# Nanobody design against toluene-4-monooxygenase system protein D

The target is bacterial toluene-4-monooxygenase system protein D: MTLHAKYSGQNDPNEALHNNNVGPVVRAGDVAHAVVEAAEIDNPDKEIIVDDKLAYVRVMAEDELILKRETLEECLGRPFRMQDLEVNLSSFAGQIEMDSDRVRFYFKHHI

The starting nanobody, numbered sequentially along its chain: QVQLQESGGGSVQPGGSLTLSCAASGYTPGISFSGWFRQAPGKENEGVAAINLRSGVITYADSVKGRFTISRDNAKDTVYLRMNSLKPEDTAIYYCASLGYDPDREKKRLYWGQGTQVTVSS

Computed backbone of the complex, before any changes:
């Protein structure tokens, strides 16, 4: 059960001015579930924000979010390549770097 | 590496139409994702439309569904954003972005265009 309402129900007018949230928007399904779990595991010092929109799931953290291939593979329960995440990627917030072992979403002050 | 060049921006009245183009050059076979993003004055960068070139899945922001259409011309390595029924709130700088492969660094990275202004006002 996702309890996203607490965070979204406390709108602070200044929150948008300091919003450095980054991360993927992933097509709903087993990969999206694995992304949610892997985000928690790979970013233990971060608060992971999940916004489930039926057709897609938005997963975010402040400043930086890392997803490791090995973690996604463990969470999914079958062989996983970073290309499999790429196929399920609908959009993202922030900047992105990806290699065969991980993807990194990060905030950059200027485009 | 990938270079992106945007075109098609301008000023229109409410209800008008524009088509944005994003021409890719360089190492284009590695591009796996292309999209349009926009930034209005005083607001955060917002994804508008995206096409996943490996799966074929197209995604739109709720605010533009039914009005905007993203498409691709495979022969020209060009992605388009056809914008119909434009509203004042669509006023923004529109950026093309593509996730492409940098073979020298063996990484995928996000490449951005320079941005093109779209202004909707009477």
């Amino acid at each position: 059960m996702t309890l996203h309402a607490k965070y979204s129900g406390q709108n602070d007018p200044n929150e948008a001015l300091h919003n450095n949230n980054v991360g993927p928007v992933v097509r709903a399904g087993d990969v999206a579930h694995a992304v949610v779990e892997a985000a928690e595991i790979d970013n233990p010092d971060k608060e992971i924000i999940v916004d489930d929109k039926l057709a897609y799931v938005r997963v975010m953290a402040e400043d930086e979010l890392i997803l490791k291939r090995e973690t996604l593979e463990e969470c999914l329960g079958r062989p996983f390549r970073m290309q499999d995440l790429e196929v399920n990627l609908s959009s993202f917030a922030g900047q992105i770097e990806m290699d065969s072992d991980r993807v990194r979403f990060y905030f950059k002050h200027h485009i | 590496q990938v270079q992106l060049q945007e075109s098609g921006g301008g000023s229109v009245q409410p209800g008008g139409s524009l088509t944005l183009s994003c021409a890719a050059s360089g190492y284009t076979p590695g591009i796996s994702f292309s999209g349009w993003f926009r930034q209005a004055p005083g607001k955060e960068n917002e994804g508008v439309a995206a096409i996943n070139l490996r799966s074929g899945v197209i995604t739109y922001a709720d605010s533009v569904k039914g009005r905007f259409t993203i498409s691709r011309d495979n022969a020209k390595d060009t992605v388009y954003l056809r914008m119909n029924s434009l509203k004042p709130e669509d006023t923004a700088i529109y950026y093309c972005a593509s996730l492409g492969y940098d073979p020298d660094r063996e990484k995928k990275r996000l490449y951005w265009g320079q941005g093109t202004q779209v202004t909707v006002s009477s």

All structures and binding changes here are computed predictions, not measurements.

## Around target Phe92 and Ile96

Q: What does the mutation F33W do in the binder's CDR1?

A: It is predicted to diminish binding. Phe33 lies against target Ser90, Ser91 and Phe92, whereas the Trp33 design has no reliable docking position. The larger ring may not fit this strand, so the starting design remains the baseline.

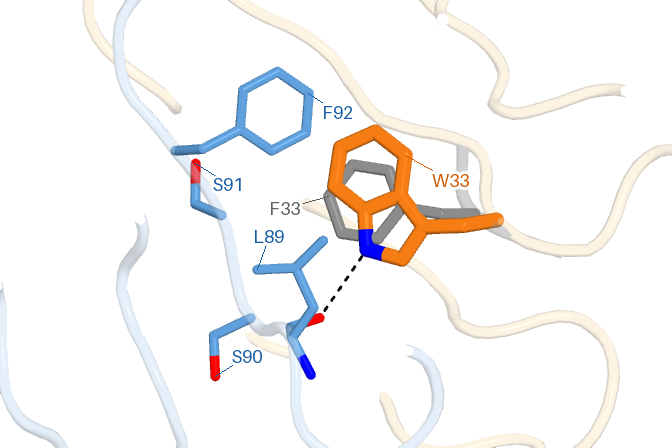
F33W beside target Leu89, Ser90, Ser91 and Phe92, with the old side chain gray, the new one orange and target residues blue. These views use one predicted model apiece and draw its polar contacts as dashes; the discussion ignores those that don't recur across predictions.

Q: How does E106R+L110N in CDR3 fare?

A: It is predicted to bind far better and becomes the baseline. Position 106 only grazes target Asp99, before and after. Asn110 keeps leucine's contacts with target Phe92 and Ile96, and adds hydrogen bonds to Gln95 and the backbone of Gly94 and Ile96. The binder shifts, bringing its Trp112 against Phe92. An amide plausibly suits exposed backbone, though this design cannot separate the two mutations.

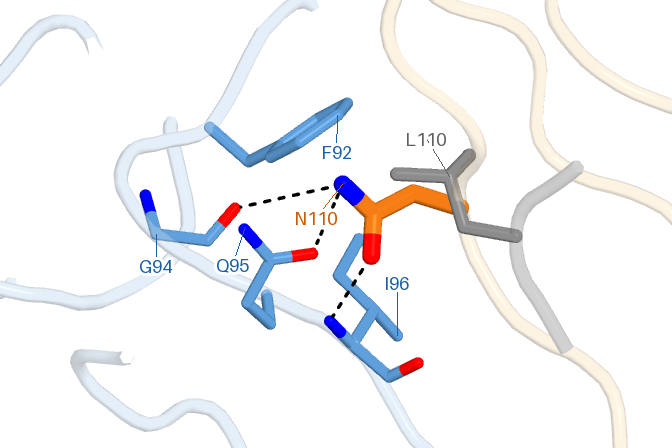
L110N with target Phe92, Gly94, Gln95 and Ile96.

Q: What follows from F33R+N110S?

A: The design ranks far lower, and its placement becomes uncertain. Arginine puts a charge where the binder's Phe33 meets target Leu89 through Phe92, while serine may be too short for Asn110's hydrogen bonds. Either could be responsible.

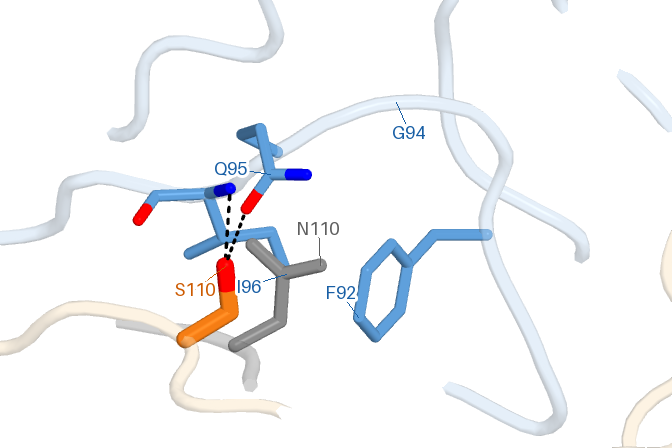
N110S with target Phe92, Gly94, Gln95 and Ile96.

Q: What about L99R in CDR3?

A: This is expected to hurt greatly. Leu99 touches target Glu86 and Ile96, but no dependable complex emerges with arginine. Despite the nearby acid, the space probably suits a compact, nonpolar side chain.

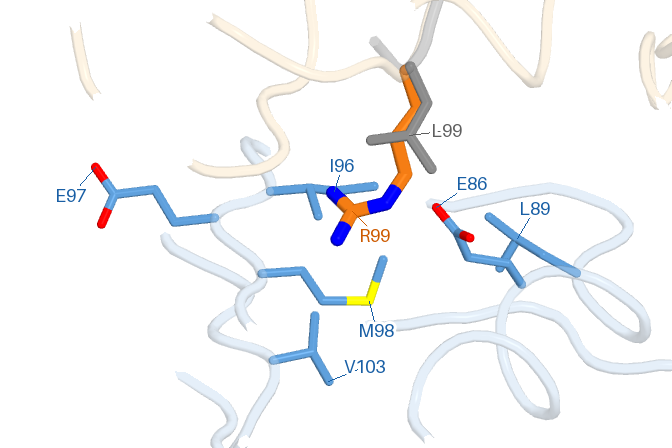
L99R laid onto the earlier pose, with target Glu86, Leu89, Ile96, Glu97, Met98 and Val103.

Q: How does A97I at the base of CDR3 compare?

A: It ranks lower. Ala97 just brushes target Phe92, and isoleucine makes fuller contact. However, the binder moves and its Trp112 loses that same ring, suggesting that the added bulk displaces a useful neighbor.

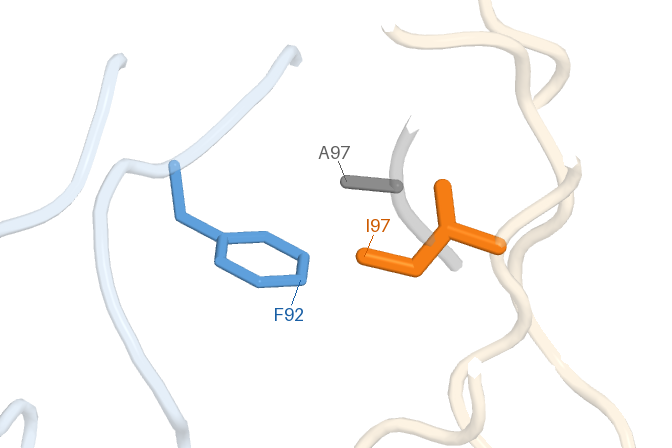
A97I beside target Phe92.

## Around target Glu86 and Glu97

Q: What is the effect of S32H in CDR1?

A: The design is predicted to bind worse. Ser32 hydrogen-bonds to target Glu86, while histidine touches it without bonding. The small hydroxyl seems better placed to meet the carboxylate.

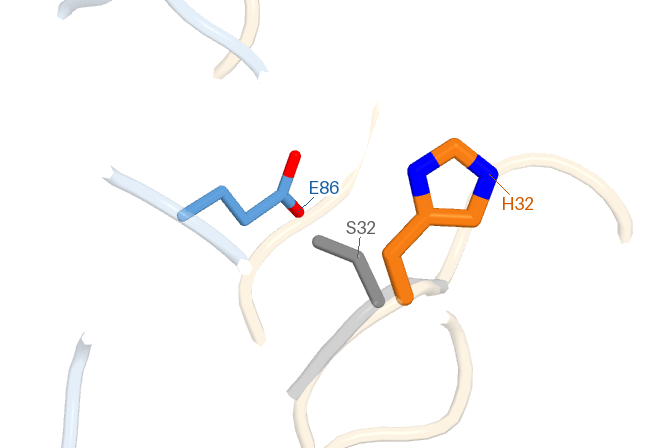
S32H beside target Glu86.

Q: What happens with K107I in CDR3?

A: It is predicted to boost binding and becomes the baseline. Lysine's salt bridge to target Glu97 gives way to isoleucine resting against that residue, and binder Asn110 loses its hydrogen bond to Gln95. Exposed salt bridges often contribute little because water competes for both charges, which may be why nonpolar contact serves better.

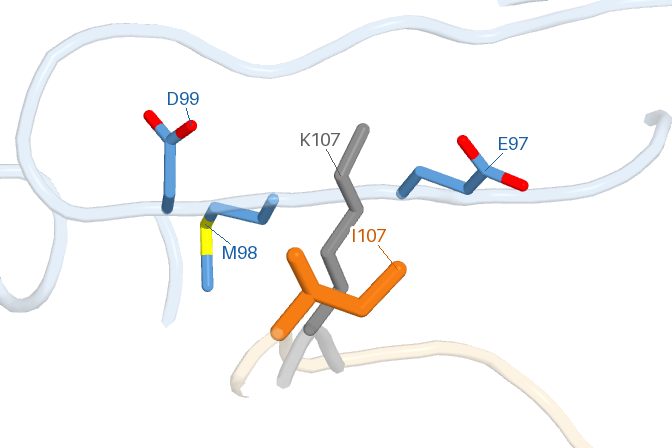
K107I with target Glu97, Met98 and Asp99.

Q: And K108L, next door?

A: This is expected to help, and it is carried forward too. Leucine gives up the salt bridge to target Glu86 but lies against Glu86 and Met98, preserving the backbone hydrogen bond with Met98. Elsewhere in the binder, Ala97 settles against target Phe92, while Phe33 loses Leu89, Leu99 loses Glu86 and Trp112 loses its bond to Gln95. Leucine's fit beside methionine may outweigh these losses.

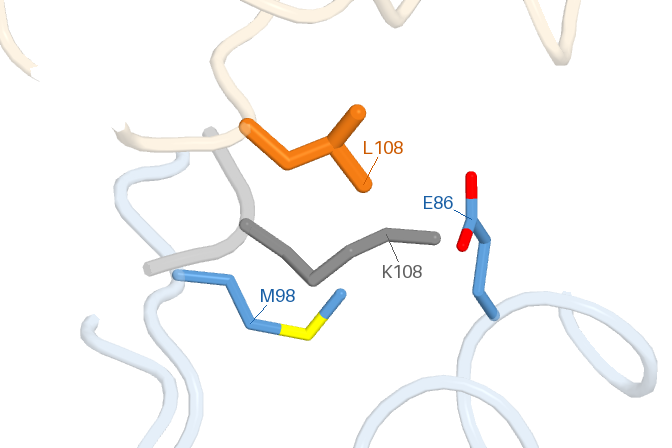
K108L with target Glu86 and Met98.

Q: Where does R54K+R105H rank?

A: It ranks below the baseline. In CDR2, Lys54 still touches target Glu86 and Val87 but lacks arginine's salt bridge to Glu86 and its contact with Gln83. In CDR3, His105 loses the salt bridge to Glu97 and finds no lasting partner. Binder Ala97 also leaves Phe92. Unlike the two lysine replacements, these mutations bring no new contact in exchange, though their separate costs are unknown.

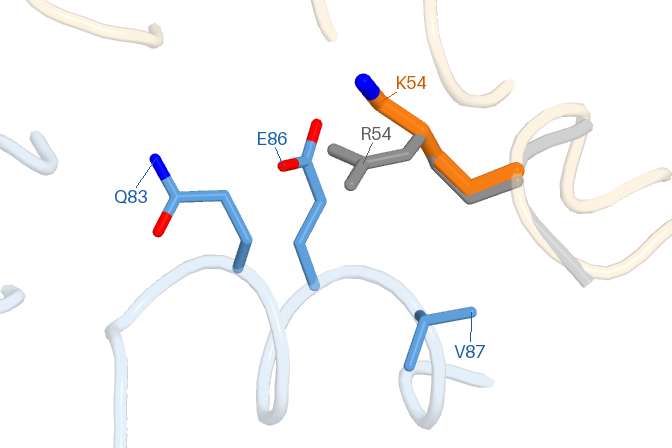
R54K with target Gln83, Glu86 and Val87.

## CDR3 along the target's strands

Q: What does N110Q do?

A: It is predicted to diminish binding sharply. Glutamine bonds to target Gln95 and the Ile96 backbone, but loses asparagine's bond to the Gly94 backbone and its close fit against Ile96. Binder Leu99 gains contact with Phe92 as Ala97 loses it. An extra methylene apparently puts the amide out of position.

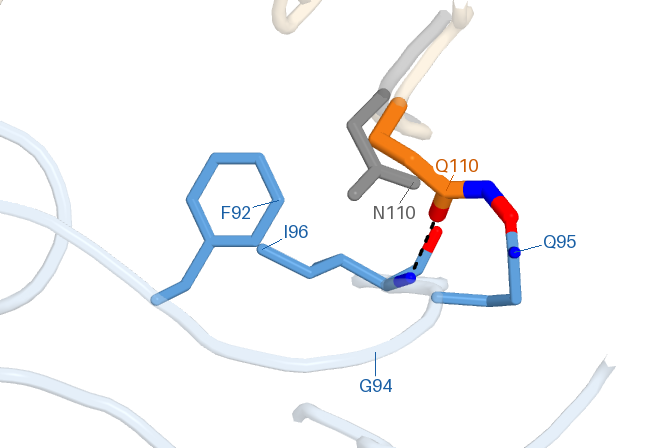
N110Q with target Phe92, Gly94, Gln95 and Ile96.

Q: How does N110M fare?

A: The design ranks far lower. Methionine touches target Phe92 and Ile96 but cannot reproduce the amide's hydrogen bonds. The binder shifts, its Ala97 and Trp112 leave Phe92, and its framework Glu44 loses a salt bridge to target Arg58. Asn110 may therefore help position the whole binder.

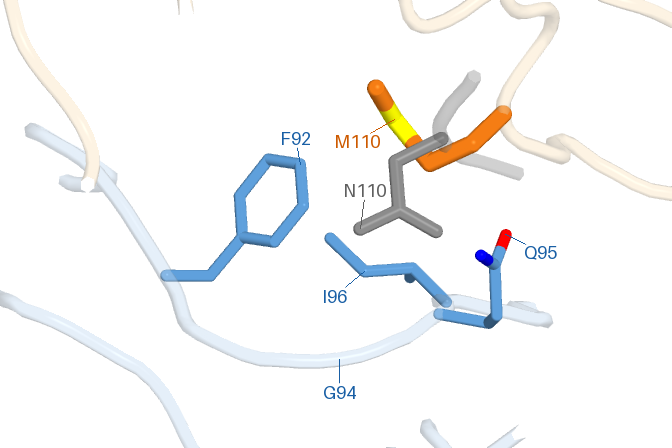
N110M with target Phe92, Gly94, Gln95 and Ile96.

Q: What is the result of L99W?

A: It is predicted to bind much worse. Leu99 sits against target Ile96, and the tryptophan design cannot be placed with confidence. Since arginine also fares badly here, limited room is a likely explanation.

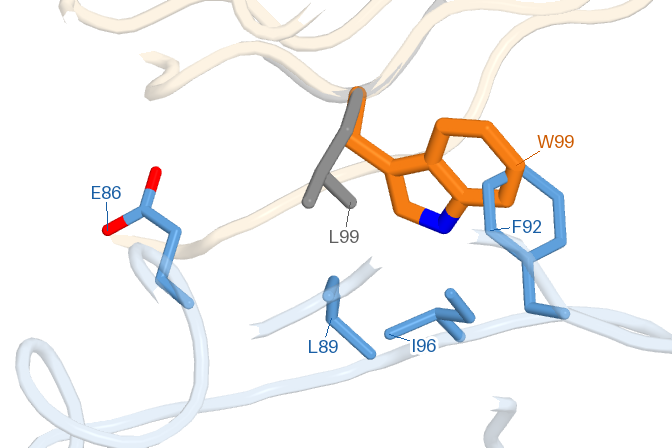
L99W laid onto the earlier pose, with target Glu86, Leu89, Phe92 and Ile96.

Q: What if N110L restores the starting residue?

A: That is expected to hurt badly, and no trustworthy binding arrangement is found. Leucine resembles asparagine in size, but its side chain cannot bond to the target backbone at Gly94 and Ile96. This isolated reversal supports Asn110 as a major source of the earlier gain from E106R+L110N.

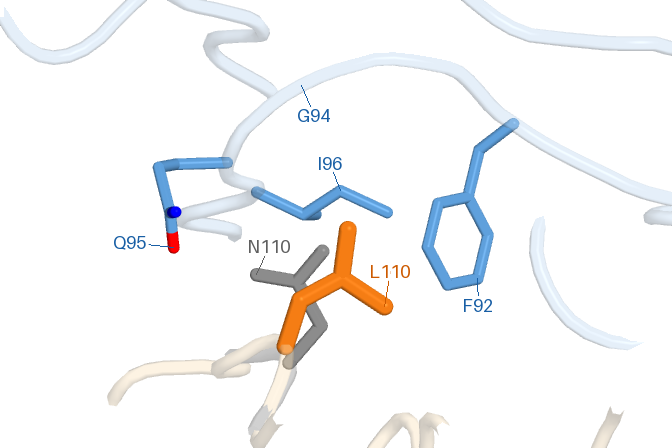
N110L laid onto the earlier pose, with target Phe92, Gly94, Gln95 and Ile96.

Q: How does N110R compare?

A: It ranks far lower, also without a well-defined complex. Arginine can donate hydrogen bonds, but it is long and charged, and probably cannot fit where asparagine meets target Gly94 and Ile96.

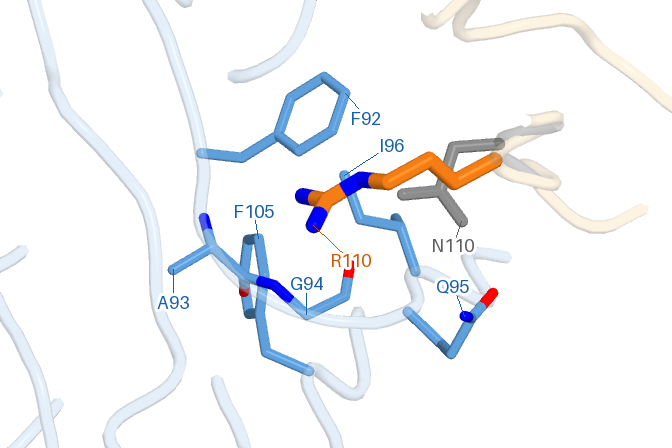
N110R laid onto the earlier pose, with target Phe92, Ala93, Gly94, Gln95, Ile96 and Phe105.

## Across target Glu86 to Met98

Q: What comes of N52Y+L108I, in CDR2 and CDR3?

A: The pair is predicted to diminish binding greatly. Asn52 bonds to the target backbone at Glu86, Val87 and Leu89, whereas tyrosine meets Ser91 and Phe92, bonding to the latter's backbone. Ile108 keeps Met98 but loses Glu86. The binder shifts and gains contacts, including with target Ile111, but its Phe33 leaves Ser90, Phe37 leaves Phe92 and Glu44 leaves Arg58. Losing Asn52's bonds is a plausible cause, though neither mutation is tested alone.

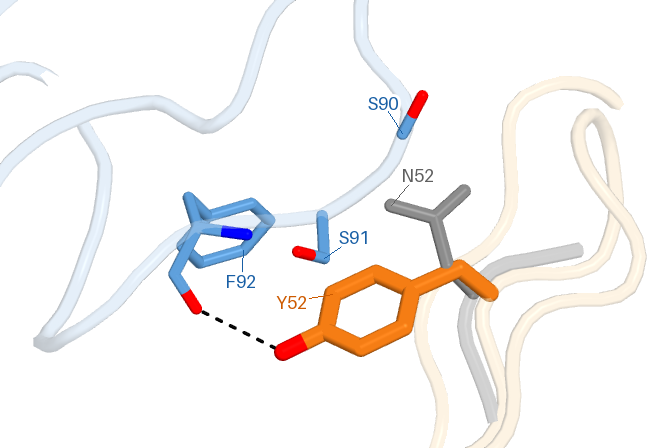
N52Y with target Ser90, Ser91 and Phe92, the old binder laid onto the new pose.

Q: What happens with L108K+N110L?

A: The design is predicted to bind far worse. Lys108 recovers the salt bridge to target Glu86, while Leu110 touches Phe92 and Ile96 without asparagine's hydrogen bonds. The binder moves, regaining some earlier contacts, but its Glu44, Asn52 and Thr59 lose contacts with target Arg58, Val87 and Ser90, respectively. The result agrees with the single mutations, which favor Leu108 and, more strongly, Asn110.

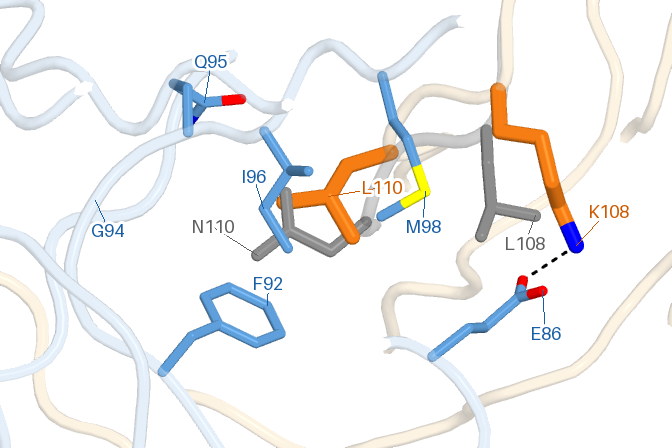
L108K+N110L with target Glu86, Phe92, Gly94, Gln95, Ile96 and Met98.

## What this target wants

The best design carries E106R+K107I+K108L+L110N. It ranks far above the start, and its interface is predicted with confidence.

Its sequence: QVQLQESGGGSVQPGGSLTLSCAASGYTPGISFSGWFRQAPGKENEGVAAINLRSGVITYADSVKGRFTISRDNAKDTVYLRMNSLKPEDTAIYYCASLGYDPDRRILRNYWGQGTQVTVSS

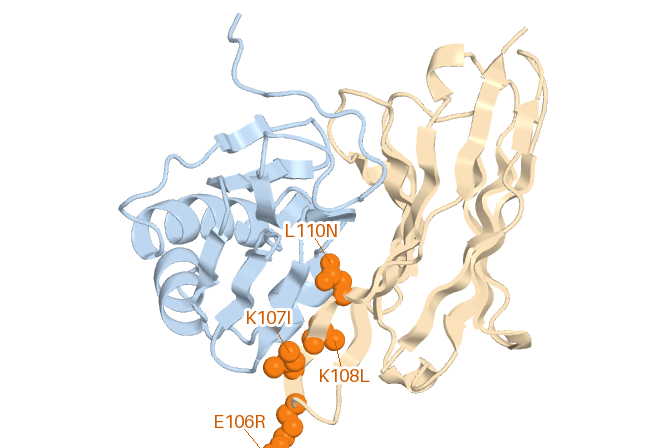
The final complex, with the target pale blue, the binder pale orange and side chains that differ from the start as orange spheres.

The predictions most clearly favor asparagine at binder position 110, bonding to the target backbone at Gly94 and Ile96. Longer or nonpolar replacements all rank far lower.

Around target Phe92 and Ile96, they favor nonpolar side chains of the right size: binder Phe33, Ala97 and Leu99, supported by framework Phe37 and Trp112. Beside target Glu97 and Met98, binder Ile107 and Leu108 are preferred over lysines, even at the cost of salt bridges. Arg106 is carried along with no demonstrated benefit of its own.

Around target Glu86, the predictions favor keeping the binder's Ser32 hydroxyl. They also support the Asn52 amide and the salt bridges from Arg54 to Glu86 and Arg105 to Glu97, although these residues are changed only in pairs. The mutations to avoid are those that add bulk at positions 33, 97 or 99, or give up well-placed hydrogen bonds to the target backbone.